Sequence variants of a nanobody modeled against cyclic pyranopterin monophosphate synthase

The target is cyclic pyranopterin monophosphate synthase, with the sequence: MLSHIDENGMPGMVDVGGKNVTTRSATAVSSVILPAEVMEALSDGEIHTAKGPVIQTAIIAGTMGAKQTSSLIPLCHPIPINGIDFSVKFTEPDRLEIFCTVSARHVTGVEMEALTGASVAALTVYDMCKAVSKGIVIAETRLVEKHGGKSDYVAP

The starting binder, a nanobody numbered sequentially along its chain rather than by an antibody scheme, is: QVQLVESGGGMVQPGGSLRLSCAASGFTVGDDAMSWVRRAPGKGPEWVSTIKPGDGETSYADSVKGRFTISRDNAKNTLYLQMNSLKPEDTALYYCARWEHEPGLTILLHWGQGTQVTVSS

Backbone model:
């Protein structure tokens, strides 16, 4: 049984019924460093490899990853997700940023789903491009913003 | 608002054919890239085919080239996958996917619940 401390620091009964169902959203980013050999295969926002289109495949995998967060992260509970959106950004000289935004109407936030989606997408980019170059680096995965909970967060 | 409903799956013997349909609502199917994606038991998702907006240029995974054909009917707002010469390896849950595309690289992925294709004797 988990004990909850109220906003005044007093012990209280577990009361999940006190949380409002709101529209919750979170955006995470994963940054991948792609060597020049990989970047040379970039055309019109897509990287083409023998295994297929890299960005489309990564988004597919990341979407599945976000939906399966509770199966992968043991202390996360299932959340019915309303939407999963990806945005990718190539910045010079060699950076791919994969943004994953998750939304749901729920009493808990979706930051873990966003982080998982971005991470799985980045791993998929790595996997599809690794035959081209050994120099691929997943540099970071972090929360960019979240909304709809007790407090909002927007990274500087 | 956006809805994608896949249908046409079923059980078929090796060498058989199936045609999958994806009824779309909330957007015009010809305005966005559309894909078929499949998930075999115990495996991760696999891209199968994409049809581009506008001119309808198509692309296919090597594993299905020459056997599968993606198409769309803009008047019916429906995406299709004709699957011929089916193999046991094609057994999977097949999803219709919409790639809502903004200028540049931003992609909003929408997909349905999938339709099951089972290829077995």
């Amino acid at each position: 049984m988990l004990s909850h401390i109220d906003e005044n620091g007093m012990p209280g009964m577990v009361d999940v019924g006190g949380k409002n169902v709101t529209t919750r959203s979170a955006t995470a980013v994963s940054s991948v460093i792609l060597p020049a050999e990989v970047m040379e295969a970039l055309s019109d926002g897509e990287i083409h490899t023998a295994k297929g289109p890299v960005i489309q495949t990564a988004i597919i995998a990341g979407t599945m990853g976000a939906k399966q967060t509770s199966s992968l992260i043991p202390l996360c509970h299932p959340i019915p997700i309303n939407g999963i959106d990806f945005s990718v950004k190539f910045t010079e000289p060699d950076r791919l940023e994969i943004f994953c935004t998750v939304s749901a109407r729920h009493v808990t936030g979706v930051e873990m789903e966003a982080l998982t989606g971005a991470s799985v997408a980045a791993l998929t980019v790595y996997d599809m491009c690794k035959a081209v170059s050994k120099g691929i680096v997943i540099a970071e995965t972090r929360l960019v913003e979240k909304h709809g909970g007790k407090s909002d967060y927007v990274a500087p | 608002q956006v809805q994608l409903v896949e249908s046409g799956g079923g059980m078929v013997q090796p060498g058989g054919s199936l045609r999958l349909s994806c009824a779309a609502s909330g957007f015009t199917v010809g305005d966005d890239a559309m894909s078929w994606v499949r998930r075999a038991p115990g495996k991760g998702p696999e891209w199968v085919s994409t049809i581009k907006p506008g001119d309808g240029e198509t692309s296919y995974a090597d594993s299905v080239k020459g056997r599968f054909t993606i198409s769309r009917d803009n008047a019916k707002n429906t995406l299709y996958l004709q699957m011929n010469s089916l193999k046991p390896e094609d057994t999977a849950l097949y999803y219709c996917a919409r790639w809502e595309h903004e200028p540049g690289l931003t992609i909003l992925l929408h997909w349905g619940q999938g339709t099951q294709v089972t290829v077995s004797s």

All structures and outcomes here are computed rather than measured, so each effect on binding should be read as a prediction.

Round 1 makes two changes in the binder's CDR3, E102R and L108K, and with both in place the variant is predicted to outperform the starting design. Position 102 has no stable contact with the target as either glutamate or arginine. Lys108 lies against target Asp85, a strand residue, as Leu108 did, while binder Leu105 loses its contact with target Lys89. A positive side chain plausibly suits the acidic Asp85 better than a leucine does, and the pair makes the whole loop more positive. Because the changes come together, neither can take the credit alone. Both are carried forward.

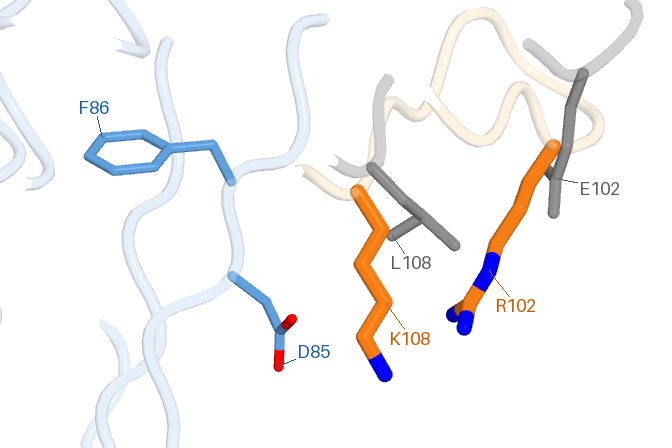
The L108K and E102R changes with target Asp85 and Phe86, showing old side chains in gray, new ones in orange and target residues in blue. Here and below, any dashes link polar atoms that lie close in one sampled model; the text goes by what most predictions agree on, which may be fewer bonds.

Round 2 models L105F, which appears to leave binding essentially unaffected. Binder Leu105 only grazes target Val88, and the phenylalanine makes similarly faint contact with target Phe86, Ser87 and Val88. The larger ring seems to find no surface against which to bury itself. The change is not kept.

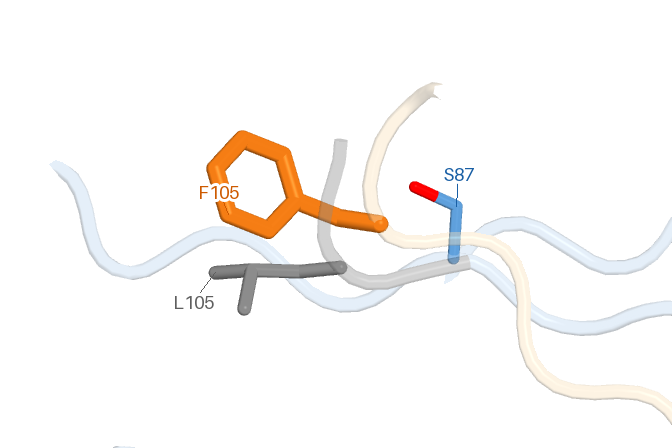
The L105F change with target Ser87, the old binder superimposed on the new pose.

In round 3, the combination of G104W and L105I is predicted to be unfavorable for binding. Binder Trp104, like the glycine it replaces, has no lasting contact with the target. Ile105 rests against target Val88 and forms a main-chain hydrogen bond with it, where leucine only brushed that residue. These closer contacts do not explain the loss. Replacing a glycine with tryptophan, or adding a β-branched residue beside it, may restrict the loop, but the two effects cannot be separated. The round 1 design remains the best so far.

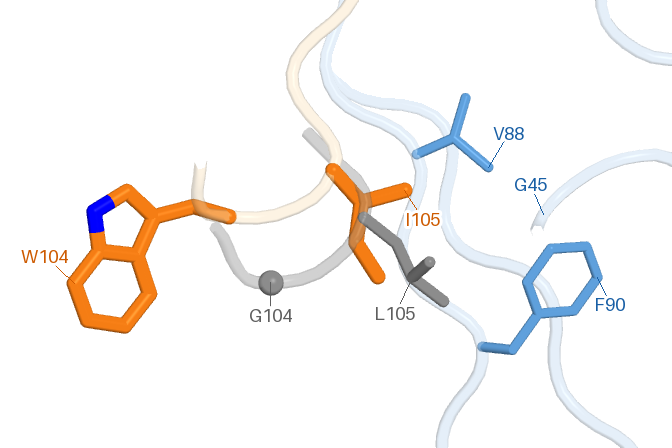
The L105I and G104W changes with target Gly45, Val88 and Phe90.

Round 4 pairs W99H with L105V, and the best design so far is expected to be by far the better binder of the two. Trp99, in the binder's CDR3, lies across Gln56, Ile59 and Ile60 of a target helix, whereas Leu105 has only its marginal contact with target Val88. The variant cannot be placed reliably on the target, so no contacts can be assigned to His99 or Val105. Histidine is smaller and more polar than tryptophan and would probably cover the two isoleucines poorly, although the valine may also contribute to the loss. Both changes are dropped.

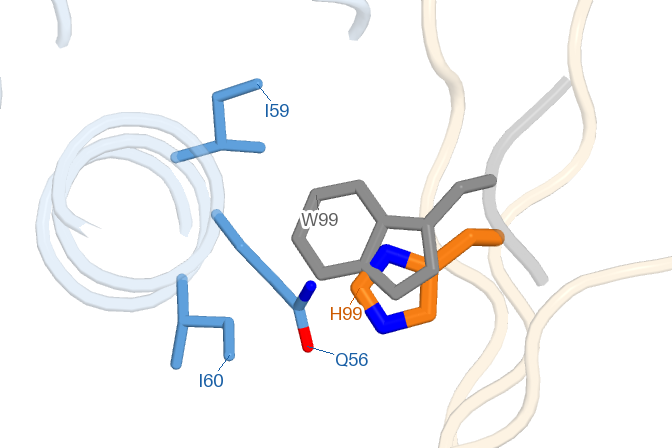
The W99H change with target Gln56, Ile59 and Ile60.

The change modeled in round 5 is T50L, in CDR2, and it appears to make little difference to binding. Binder Thr50 forms a hydrogen bond with target Gln56, which leucine can only touch lightly. Nearby, binder framework residue Trp47 gains contact with target Gln56 and gives up contact with target Gly52. That adjustment may offset the missing hydrogen bond, or the bond may contribute little. Thr50 is retained.

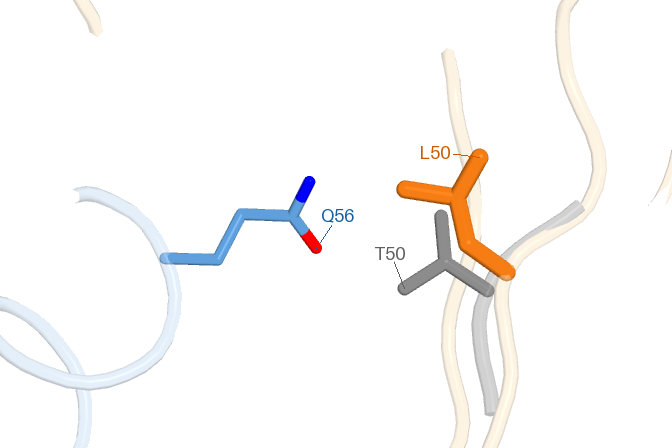
The T50L change with target Gln56.

In round 6, L105G is computed to be favorable for binding. The leucine's slight contact with target Val88 gives way to equally slight contact between the glycine and target Phe86 and Ser87, so direct contacts do not account for the gain. One possibility is that a bulky hydrophobic side chain with little to bury against hinders the loop from settling beside the target strand. This would also fit the lack of benefit from phenylalanine. Gly105 joins Arg102 and Lys108 in the best design so far.

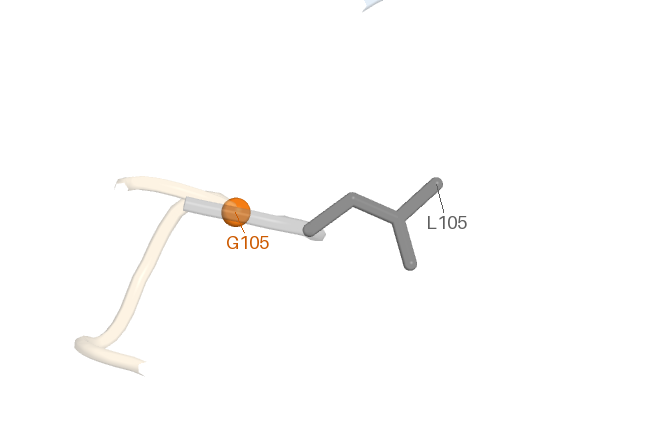
The L105G change, with the old binder superimposed on the new pose and no target residue near enough to be drawn.

Round 7 introduces I107L in CDR3, and the best design so far is predicted to remain the better binder. Binder Ile107 links two parts of the site: its side chain sits against Ile59 on the target helix, and its backbone is hydrogen bonded to that of Phe86 on the target strand. Leu107 only skims these residues, and the hydrogen bond is gone. Since leucine and isoleucine are alike in size and hydrophobicity, the position of the branch probably matters. β-Branched residues also tend to favor the extended backbone used in strand pairing. Ile107 stays.

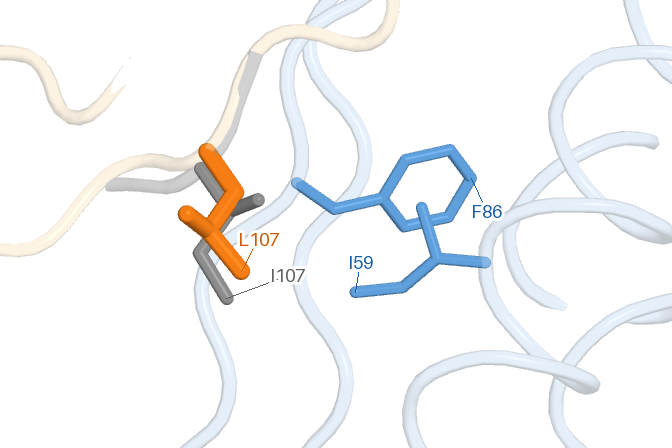
The I107L change with target Ile59 and Phe86.

Round 8 models L109Y, also in CDR3, and it appears to impair binding. Binder Leu109 nestles against Ile59, Ile60 and Thr63 of the target helix. Tyrosine keeps only Ile59 of these and adds a main-chain hydrogen bond with target Phe86 as the binder shifts position. In the shifted pose, binder Ser35 forms a hydrogen bond with target Gln56, and binder Pro45 and Tyr95 meet target Ala61 and Met64, respectively. However, binder Trp47 and Trp99 both lose target Ile60, and a salt bridge that binder Arg102 makes with target Asp85 in the best design so far is broken. The ring may be too large for the space that leucine fills, and the new contacts do not seem to compensate for the lost ones. Leu109 is retained.

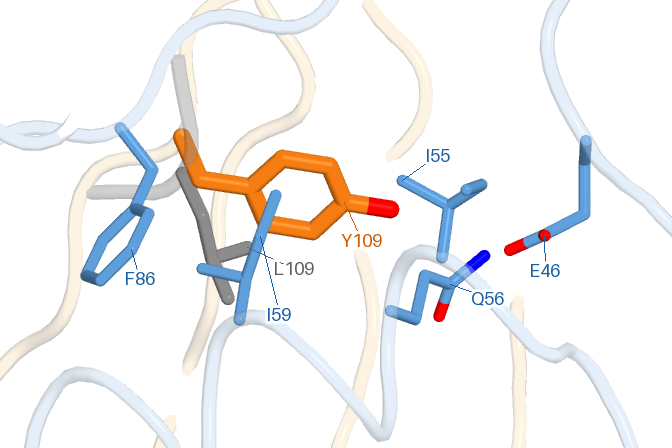
The L109Y change with target Glu46, Ile55, Gln56, Ile59 and Phe86, the old binder superimposed on the new pose.

In round 9, W99Y is predicted to be unfavorable for binding. The binder adopts a different pose, in which Tyr99 lies against target Glu46 and forms a hydrogen bond with it, in place of the tryptophan's contacts with target Gln56, Ile59 and Ile60. This round isolates position 99, as round 4 did not. Both results are consistent with the helix needing the broad indole ring, for which a smaller aromatic group is a poor substitute. The change is discarded.

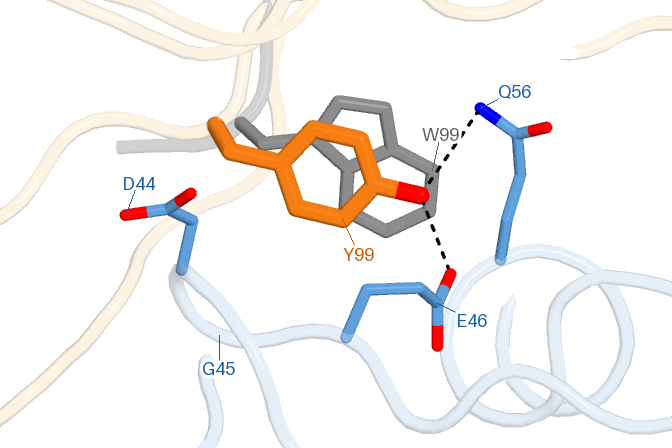
The W99Y change with target Asp44, Gly45, Glu46 and Gln56, the old binder superimposed on the new pose.

If T50R is made, as in round 10, the best design so far is expected to bind better than the variant. Binder Arg50 still lies against target Gln56 but lacks the threonine's hydrogen bond. Leucine lost that bond without a clear penalty, so the likelier cause is the length or charge of arginine beside a largely hydrophobic, uncharged patch. Thr50 is again retained.

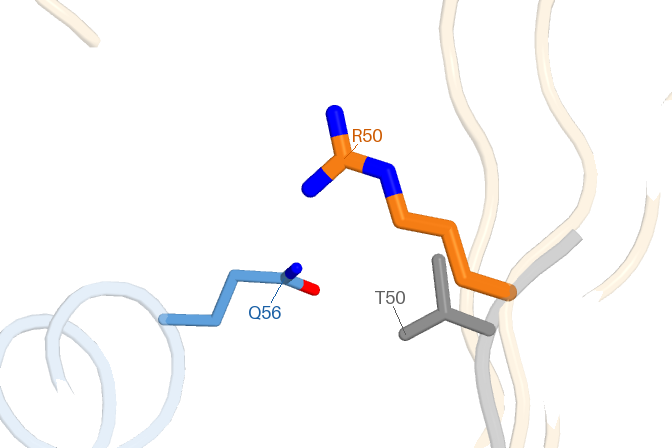
The T50R change with target Gln56.

Round 11 models T106V in CDR3, which appears to enhance binding. Binder Thr106 was hydrogen bonded to target Ser87 in the starting design, but in the best design so far it rests against target Asp85, and valine does the same. The contacts therefore do not distinguish the two. Valine keeps the branched shape while exchanging a hydroxyl for a methyl group, which may make it easier to bury once the hydroxyl has no partner on the target. Val106 is carried forward.

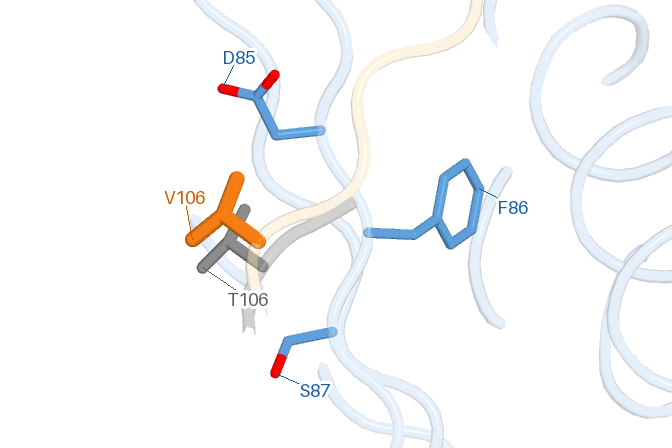
The T106V change with target Asp85, Phe86 and Ser87.

In round 12, I107L, now made alongside Val106, is again computed to be unfavorable for binding. Binder Leu107 makes only glancing contact with target Ile55, Ile59, Phe86 and Ser87, losing both the firm contact with Ile59 and the backbone hydrogen bond with Phe86. The preference for isoleucine thus holds with either threonine or valine as its neighbor, and Ile107 is kept.

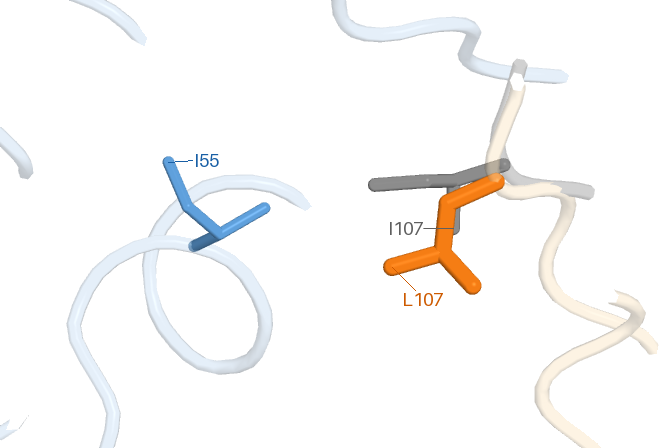
The I107L change with target Ile55, the old binder superimposed on the new pose.

Round 13 introduces I107Y, and the best design so far is predicted to be much the better binder. Binder Tyr107 preserves the backbone hydrogen bond with target Phe86 but loses the contact with target Ile59. The hydrogen bond alone therefore seems insufficient. Together with the leucine variants, this suggests that the fit of the isoleucine side chain against the helix is what sets it apart. The change is rejected.

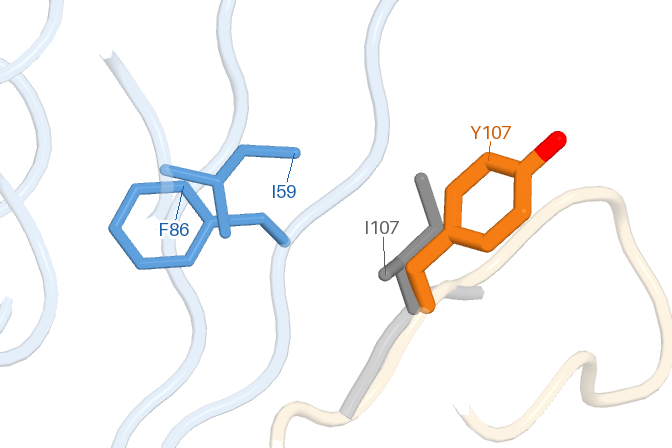
The I107Y change with target Ile59 and Phe86.

The change modeled in round 14 is K108R, and it appears to strengthen binding. In the best design so far, binder Lys108 forms a salt bridge with target Asp85. Arginine keeps the salt bridge and also lies closely against that residue. Its flat guanidinium group can engage a carboxylate over a broader surface than the lysine amine can, which plausibly explains a gain with no difference in charge. Arg108 is carried forward.

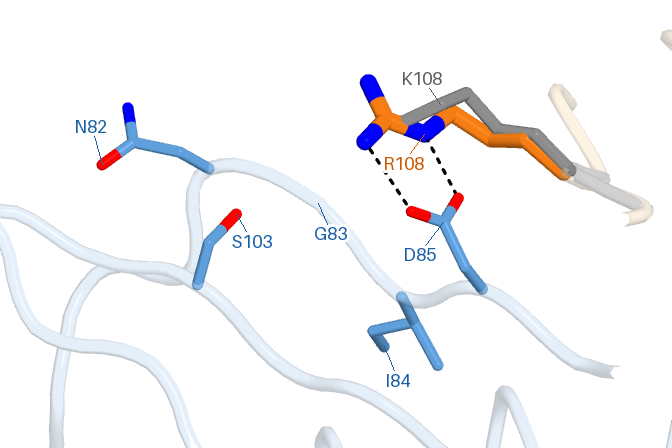
The K108R change with target Asn82, Gly83, Ile84, Asp85 and Ser103.

In round 15, G105D is predicted to be about neutral for binding. Binder Asp105, like the glycine, only brushes target Phe86 and Ser87. That aspartate is tolerated suggests that the gain in round 6 owes more to removing leucine than to any flexibility unique to glycine. Gly105 is retained.

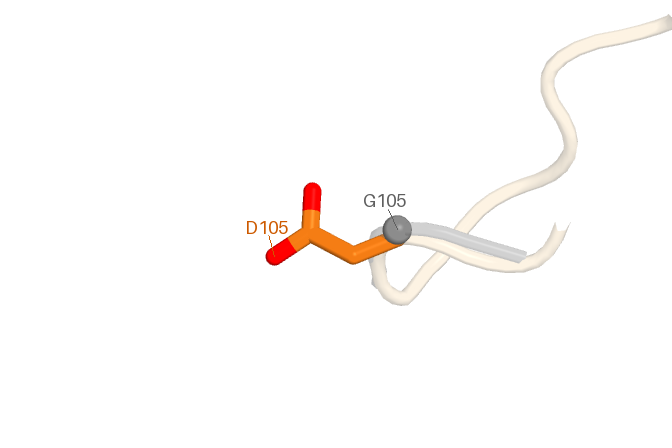
The G105D change, with no target residue near enough to be drawn.

The best design overall is that of round 14, which differs from the start by E102R, L105G, T106V and L108R. It is predicted to bind far better than the starting design, and its interface is modeled with confidence. Its sequence is: QVQLVESGGGMVQPGGSLRLSCAASGFTVGDDAMSWVRRAPGKGPEWVSTIKPGDGETSYADSVKGRFTISRDNAKNTLYLQMNSLKPEDTALYYCARWEHRPGGVIRLHWGQGTQVTVSS

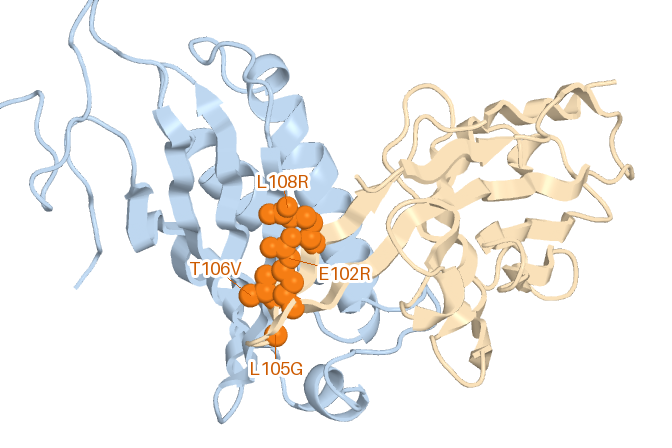
The whole final complex, with the target in pale blue, the binder in pale orange and the side chains that differ from the start as orange spheres.

Taken together, the predictions favor a binder that covers the hydrophobic face of the target helix while laying CDR3 along the adjacent strand. In the final model, binder Val37, Pro45, Trp47, Trp99, Leu109 and Trp111 surround target Ile60, and binder Arg39, Pro45 and Trp111 meet target Met64. The framework residues among these are never varied, so their importance is inferred from contacts alone. Within CDR3, the models prefer a broad tryptophan at 99, an aliphatic leucine at 109 and a β-branched isoleucine at 107, which contacts target Ile59 while pairing with the backbone of target Phe86. Facing target Asp85, they favor valine over threonine at 106 and a positive residue at 108, with arginine ahead of lysine. Arg102 is never tested alone and has no stable contact in the final model.

Binder position 105 does well with glycine or aspartate and gains nothing from a large hydrophobic side chain, while position 50, beside target Gln56, accepts threonine or leucine. The predictions argue against arginine at 50, a smaller ring at 99, leucine or tyrosine at 107, tyrosine at 109, and Trp104 combined with Ile105. In particular, they disfavor giving up close contact with target Ile59 and Ile60, even when new hydrogen bonds form in exchange.